User: The target is a bacterial YCII-related domain-containing protein: MPQYLIHFNQQWVGDHDEAWFASRVAPSVAVMREMQEHGVLVYAGGLVEELEEAASADARSGEVVVTDGPFTQTQEWLGGLTIIDVPDDESARRWAGKVAEGCGWPQEVRRFTSGSMQELVGGESTGSSG

The starting minibinder is: GLKIFGAEAEILKVEYDEDDKSAYIELRLDIPLKNKFITYIATLPEIEDGELHIFLAIIYKYKKGRYSMTLNYYKYKLN

Predicted structure:
Amino acid sequence: MPQYLIHFNQQWVGDHDEAWFASRVAPSVAVMREMQEHGVLVYAGGLVEELEEAASADARSGEVVVTDGPFTQTQEWLGGLTIIDVPDDESARRWAGKVAEGCGWPQEVRRFTSGSMQELVGGESTGSSG
Amino acid sequence: GLKIFGAEAEILKVEYDEDDKSAYIELRLDIPLKNKFITYIATLPEIEDGELHIFLAIIYKYKKGRYSMTLNYYKYKLN
């Protein structure tokens, strides 16, 4: 079954007071629970908001260089994600709409490519390899 | 243990009381708090089919006055 990434950039959350954020807890949990009850919730979580806490790695010179901070300074960056396992684009779009409604900020939904790592590594062995 | 993305959390202990349908949960949260403070934590646990489902919400206030929130989910098998 295909997997989809529902995600948002940190900047899409907007500025709100504490009461507004507290009001989003129950509806956000309700949609995540609904996904879990339908067996479609694979993972959900937010990233550390500060982009400067990232690290970057680059080996294109022929040597691995690991550097503090993002590879590129950007005006928007990934804030969080939800990974779901659903049959098709229509189902994924419906869930993305429910997530956006629950949390109160926009979401994007993107399909993972076919032949996921799980399918690739599970074909010949008793449960492992890469 | 399970980890939650965006808030470095680890379940240290789960004690389930079947008679009450209640659980005691001890968590360690490794959260970078540079320039921010936690102002609200809610855990919304649910037990279903021998599994504990935890929805963790944390609201932060930054030193500059802005607020933010994380919401995380993880699952723990009871026995």
């Amino acid at each position: 079954m295909p997997q989809y990434l529902i995600h948002f950039n940190q900047q899409w959350v907007g500025d709100h007071d504490e009461a507004w954020f507290a009001s989003r807890v129950a509806p956000s949990v309700a949609v995540m629970r609904e996904m879990q009850e339908h067996g479609v919730l694979v993972y959900a979580g937010g990233l550390v908001e500060e982009l400067e806490e990232a690290a970057s790695a680059d080996a294109r010179s022929g040597e691995v260089v690991v550097t503090d901070g993002p590879f590129t300074q950007t005006q928007e960056w990934l804030g969080g994600l939800t990974i779901i396992d659903v049959p098709d684009d229509e189902s994924a779009r419906r869930w993305a709409g429910k997530v956006a409604e629950g949390c109160g900020w926009p979401q994007e939904v993107r399909r993972f490519t076919s032949g996921s790592m799980q399918e690739l590594v599970g074909g010949e062995s008793t449960g492992s390899s890469g | 243990g399970l980890k939650i993305f965006g808030a470095e959390a680890e379940i240290l202990k789960v004690e389930y009381d079947e008679d009450d349908k209640s659980a005691y949960i001890e968590l360690r949260l490794d959260i970078p708090l540079k320039n921010k403070f936690i102002t609200y934590i809610a855990t919304l646990p649910e037990i279903e089919d021998g599994e504990l489902h935890i929805f963790l919400a944390i609201i932060y206030k930054y030193k500059k006055g802005r607020y933010s929130m994380t919401l995380n989910y993880y699952k723990y098998k009871l026995n």

Expert: All structures and outcomes here are computed predictions, with nothing measured in a lab.

User: Binder Lys36 forms a salt bridge with target Glu50. Would a lysine 36 to histidine variant beat the starting template?

Expert: Probably not; they are predicted to be even, so the template stays. His36 hydrogen-bonds to Glu50, perhaps compensating for the bridge.

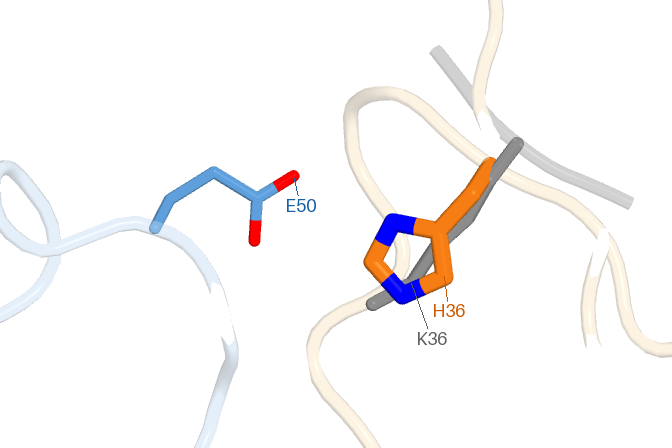
Lysine 36 to histidine beside target Glu50, with the old side chain gray, the new orange and target residues blue. The close-ups each come from a single predicted structure, whose polar contacts are dashed; the description keeps to bonds found in a majority of the models.

User: Binder Gly6 hydrogen-bonds to target Gly46, backbone to backbone. Binder Phe55 touches target Val29, Met32 and Arg33; Ile59 touches target Phe21 and Ala22; Leu71 touches target Ser28 and Met32. With glycine 6 to proline, phenylalanine 55 to serine, isoleucine 59 to valine and leucine 71 to glutamate, would the complex be more or less stable?

Expert: About equally stable in the prediction, so none is kept. In a shifted pose, Pro6 meets target Val48, Ser55 grazes Val29, Val59 retains Phe21 and Glu71 hydrogen-bonds to Ser28. Gains may offset losses.

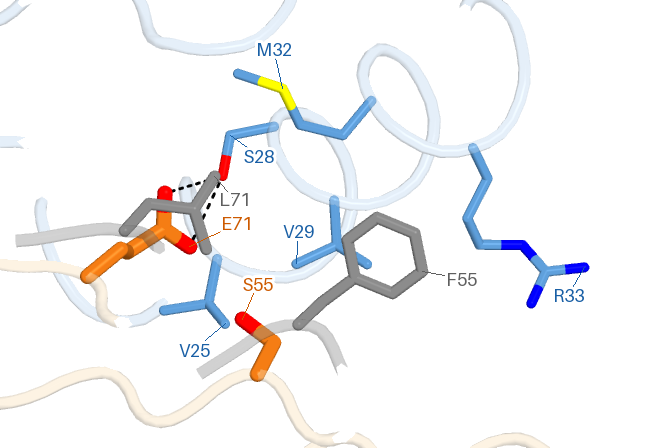
Leucine 71 to glutamate and phenylalanine 55 to serine, near target Ser28, Val29, Met32 and Arg33.

User: Binder Glu46 pairs with target Arg33 but sits near target Glu37. What would you anticipate from glutamate 46 to lysine?

Expert: A predicted improvement, and this becomes the template. The pose shifts, with Lys46 lying against Arg33 and forming a salt bridge with Glu37. Turning that repulsion into attraction probably helps.

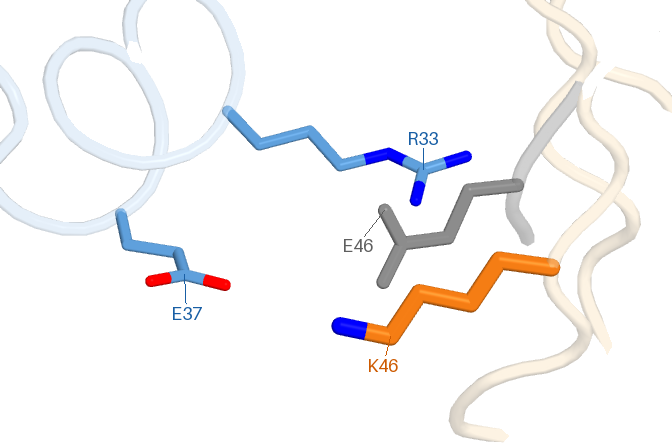
Glutamate 46 to lysine, with target Arg33 and Glu37.

User: Binder Tyr40 rests on target Glu18 and Ala22. Would tyrosine 40 to arginine be a step backward?

Expert: No, the prediction is more like standing still, and Tyr40 stays. The binder moves and Arg40 only brushes target Ala22 and Val25, its charge apparently finding no partner.

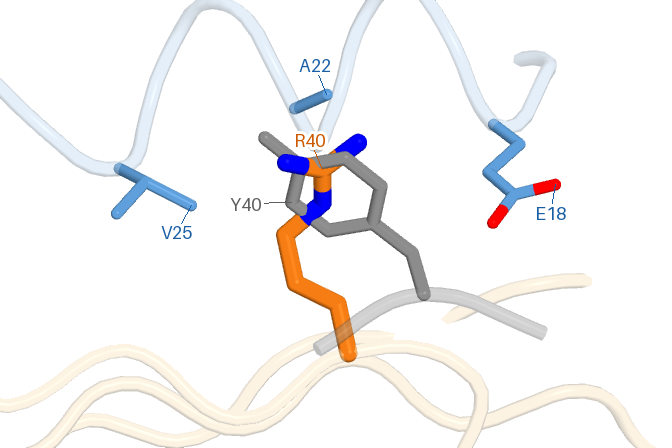
Tyrosine 40 to arginine, with target Glu18, Ala22 and Val25.

User: Binder Leu44 touches target Val25 and Val29 and has a backbone hydrogen bond to target Arg33. Would leucine 44 to serine beat the template?

Expert: Most likely, yes; predicted binding improves, and serine is kept. In a shifted pose, Ser44 retains the backbone bond and adds a side-chain bond to Arg33, which may favor a small polar neighbor.

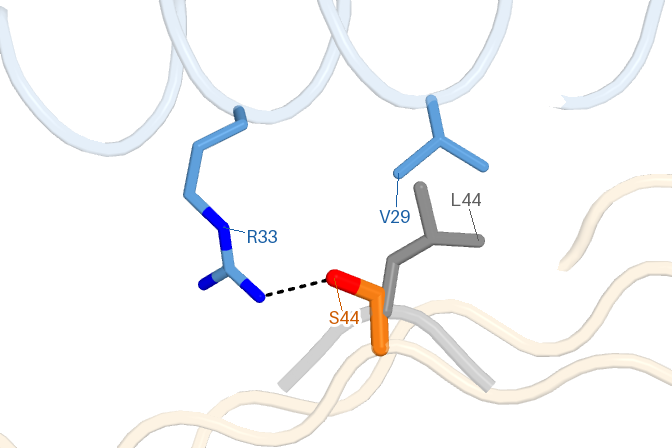
Leucine 44 to serine near target Val29 and Arg33, with the old binder laid onto the new pose.

User: Binder Phe55 sits against target Val29, Met32, Arg33 and Leu41. Would phenylalanine 55 to valine make the complex more or less stable?

Expert: Less stable, as modelled, so Phe55 stays. Valine reaches only Val29 and Met32. Lost packing may be the cost, though serine here was tolerated alongside other mutations in an earlier template.

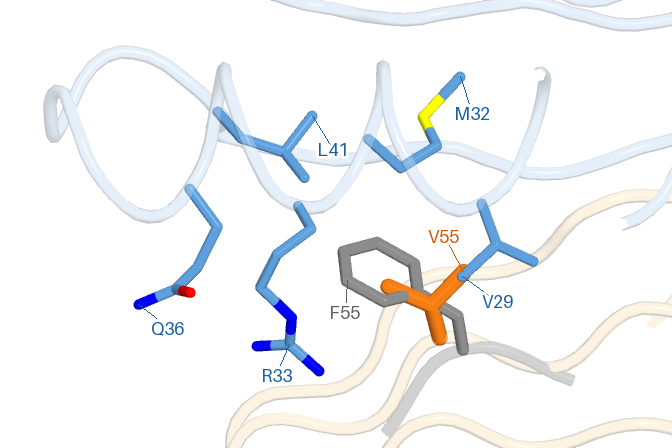
Phenylalanine 55 to valine, with target Val29, Met32, Arg33 and Leu41.

User: Binder Tyr62 hydrogen-bonds to target Glu49 and touches Glu50 beside it. What would you expect from tyrosine 62 to aspartate?

Expert: Essentially no predicted change, so the template stands. Asp62 has no lasting target contact, suggesting the ring is dispensable.

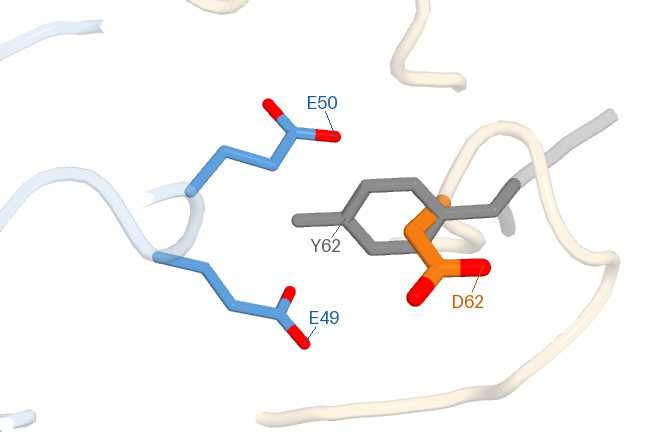
Tyrosine 62 to aspartate, with target Glu49 and Glu50.

User: Binder Tyr40 now touches target Val25, and binder Glu48 hydrogen-bonds to target Gln36; binder Asn35 and Glu51 lack consistent contacts. Would combining asparagine 35 to aspartate, tyrosine 40 to arginine, glutamate 48 to lysine and glutamate 51 to tyrosine be a step backward?

Expert: No, a predicted step forward, and all four enter the template. Arg40 lies against target Ala22, Lys48 skims target Gln36 and Glu37, and the others remain unengaged. Elsewhere, target Arg33 gains a salt bridge from binder Asp20 and a hydrogen bond from binder Ser22. Those may help, but no single mutation can be credited.

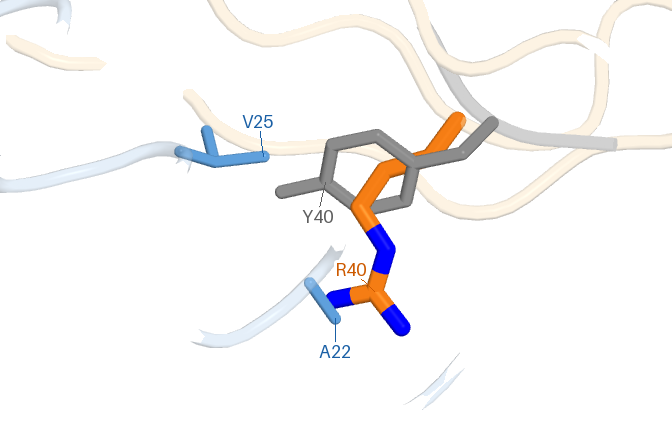
Tyrosine 40 to arginine, with target Ala22 and Val25.

User: Binder Ser44 hydrogen-bonds to target Arg33, and Leu56 grazes target Met32. Binder Met69 contacts target Phe21, Arg24, Val25 and Trp105, while Tyr73 contacts target Gln36, Leu41, Val42 and Ala44, bonding to Ala44's backbone. Would a variant with serine 44 to glutamine, leucine 56 to tyrosine, methionine 69 to isoleucine and tyrosine 73 to lysine beat the template?

Expert: Probably not; it is predicted to fall far short and is dropped. The binder cannot be placed reliably, so contacts offer no explanation and the blame cannot be divided.

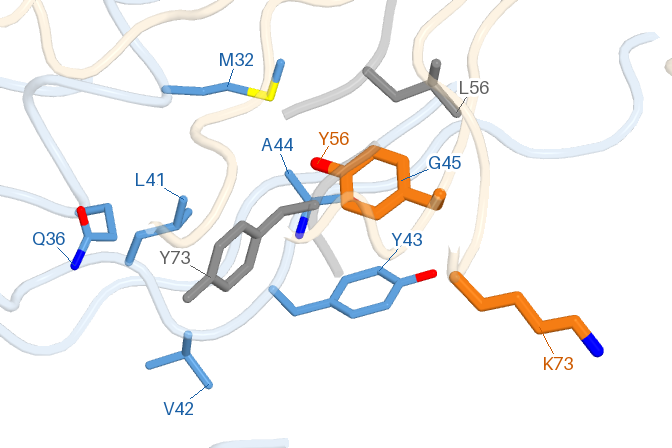
Tyrosine 73 to lysine and leucine 56 to tyrosine, laid onto the template's pose near target Met32, Gln36, Leu41 and Ala44.

User: Binder Lys46, near target Arg33, bonds with target Gln36 and Glu37. Would lysine 46 to leucine make the complex more or less stable?

Expert: Far less stable by prediction, so lysine stays. Leu46 rests on Arg33 but cannot form a salt bridge with Glu37, and binder Asp20 and Ser22 release Arg33. These polar losses probably explain the drop.

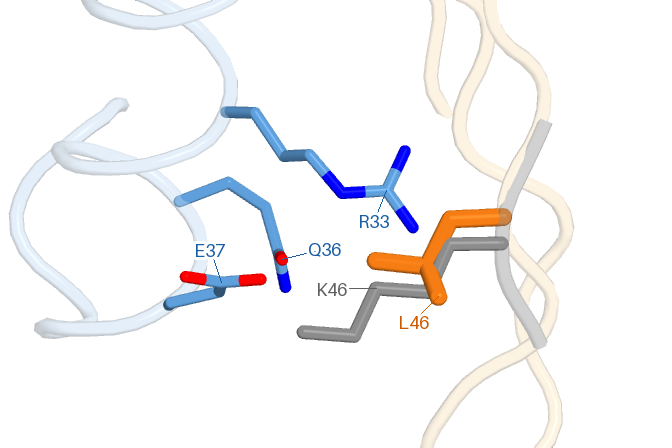
Lysine 46 to leucine, with target Arg33, Gln36 and Glu37.

User: Binder Tyr62 touches and hydrogen-bonds to target Glu49. What would you anticipate from tyrosine 62 to asparagine?

Expert: A predicted improvement, which is carried forward. Asn62 keeps those contacts, perhaps because, unlike aspartate, it brings no repelling charge. Binder Arg40 also gains a salt bridge with target Glu18, which may contribute, although binder Arg66 loses its bridge to Glu49.

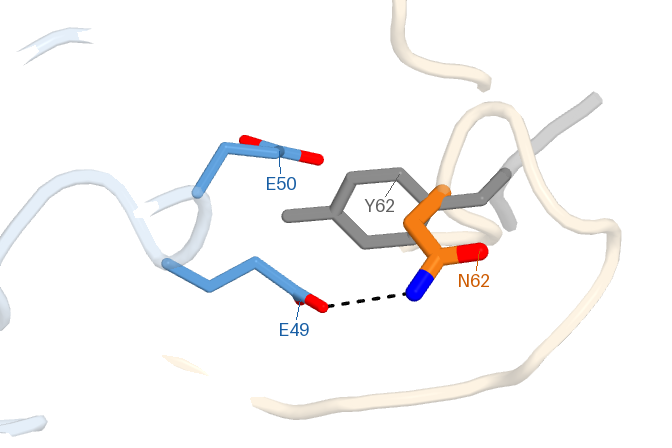
Tyrosine 62 to asparagine, with target Glu49 and Glu50.

User: Binder Leu71 touches target Ser28 and Met32 and shares a backbone hydrogen bond with target Gly46. Would leucine 71 to phenylalanine be a step backward?

Expert: No, predicted binding stands still, and leucine remains. Phe71 contacts target Met32 and Trp105, possibly making up for the lost backbone bond.

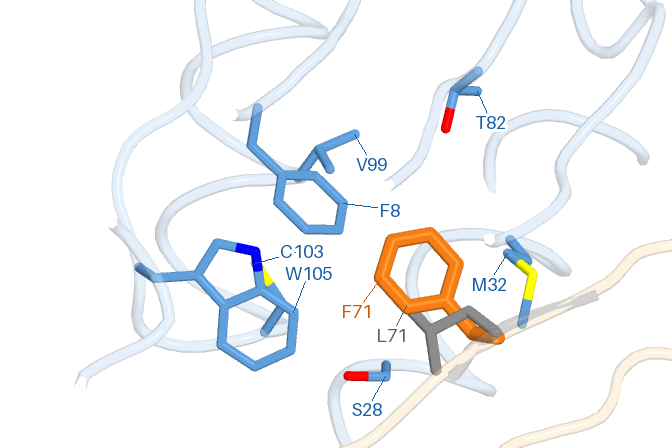
Leucine 71 to phenylalanine, with target Ser28, Met32, Trp105 and their neighbors.

User: Binder Tyr60 lies against target Glu49 and hydrogen-bonds to it. Would tyrosine 60 to lysine beat the template?

Expert: Probably not; modelled binding is much weaker, so tyrosine stays. Lys60 makes no persistent contact, suggesting that opposite charge alone cannot replace tyrosine's fit against Glu49.

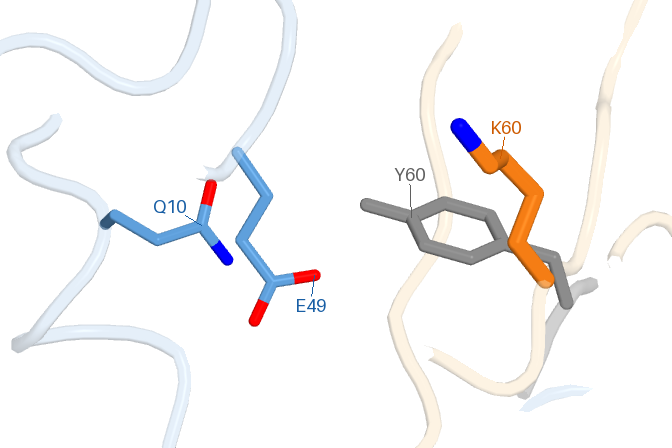
Tyrosine 60 to lysine, with target Gln10 and Glu49.

User: Binder Arg40 pairs with target Glu18 and touches target Ala22. Would arginine 40 to leucine leave the complex more or less stable?

Expert: Much less stable, as computed, so it is not kept. The pose shifts, Leu40 finds no steady partner, and binder Asp20 and Ser22 lose target Arg33. Arginine may help hold this template in position.

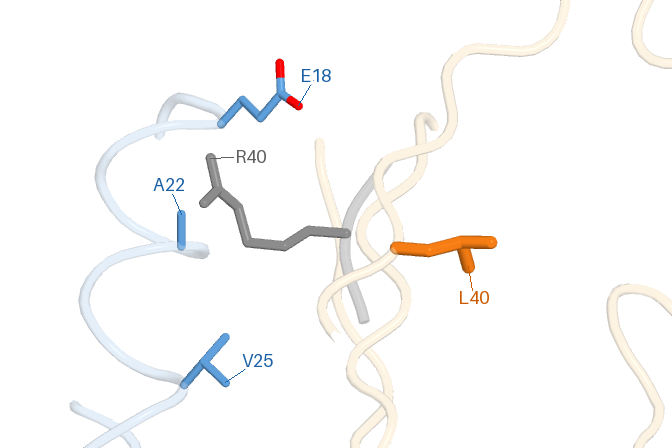
Arginine 40 to leucine, with target Glu18, Ala22 and Val25.

User: Binder Ser44 now only brushes target Val29 and Arg33. What would you expect from serine 44 to lysine?

Expert: A large predicted decline, so serine stays. Lys44 presses against both and makes a backbone bond to Arg33, but its bulk and positive charge probably disturb that arginine, which loses binder Asp20 and Ser22.

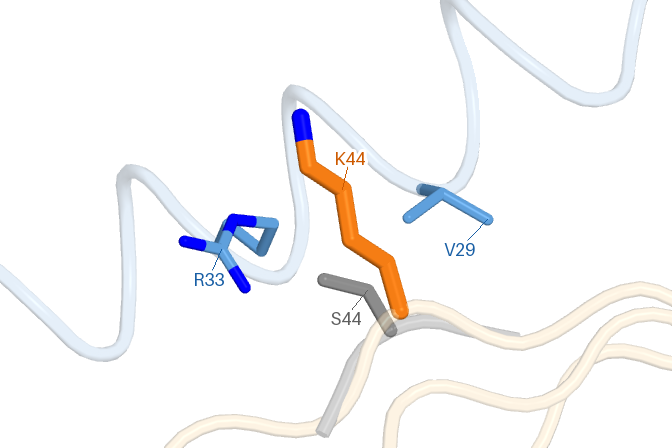
Serine 44 to lysine, with target Val29 and Arg33.

User: Given binder Arg40's contacts with target Glu18 and Ala22, would arginine 40 to glutamine be a step backward?

Expert: Yes, predicted binding worsens sharply, and arginine remains. Gln40 merely skims target Ala22 and Val25; the Glu18 bridge disappears, as do the bonds from binder Asp20 and Ser22 to target Arg33. Polarity without charge seems insufficient in this template.

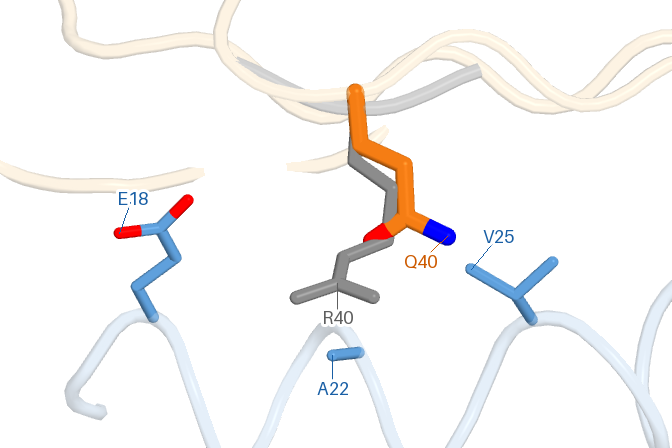
Arginine 40 to glutamine, with target Glu18, Ala22 and Val25.

User: Which design ranks best overall?

Expert: The template carrying Asp35, Arg40, Ser44, Lys46, Lys48, Tyr51 and Asn62, which has a confidently modelled interface and is predicted to bind far better than the start: GLKIFGAEAEILKVEYDEDDKSAYIELRLDIPLKDKFITRIATSPKIKDGYLHIFLAIIYKNKKGRYSMTLNYYKYKLN

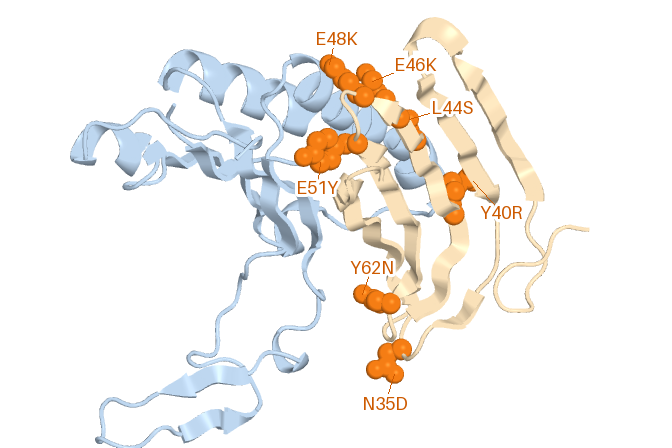
The final complex, with the target pale blue, the binder pale orange and side chains that differ from the start as orange spheres.

User: What does this target want from a binder?

Expert: The predictions favor lysine at binder position 46 facing target Glu37, and arginine at 40 once it can reach target Glu18. Beside target Arg33, they favor a small polar residue at 44 and intact bonds from binder Asp20 and Ser22, which vanish in several large declines. Target Glu49 is best matched by tyrosine at 60 and asparagine at 62.

Binder Phe55, Ile59, Met69, Leu71 and Tyr73 supply hydrophobic packing over target Phe21, Val25, Met32 and Leu41, with positions 71 and 73 also bonding to the target's backbone. Position 71 tolerates phenylalanine.

In the later templates, the predictions argue against removing the positive charge at 40 or 46, placing lysine at 44 or 60, and shrinking Phe55 to valine.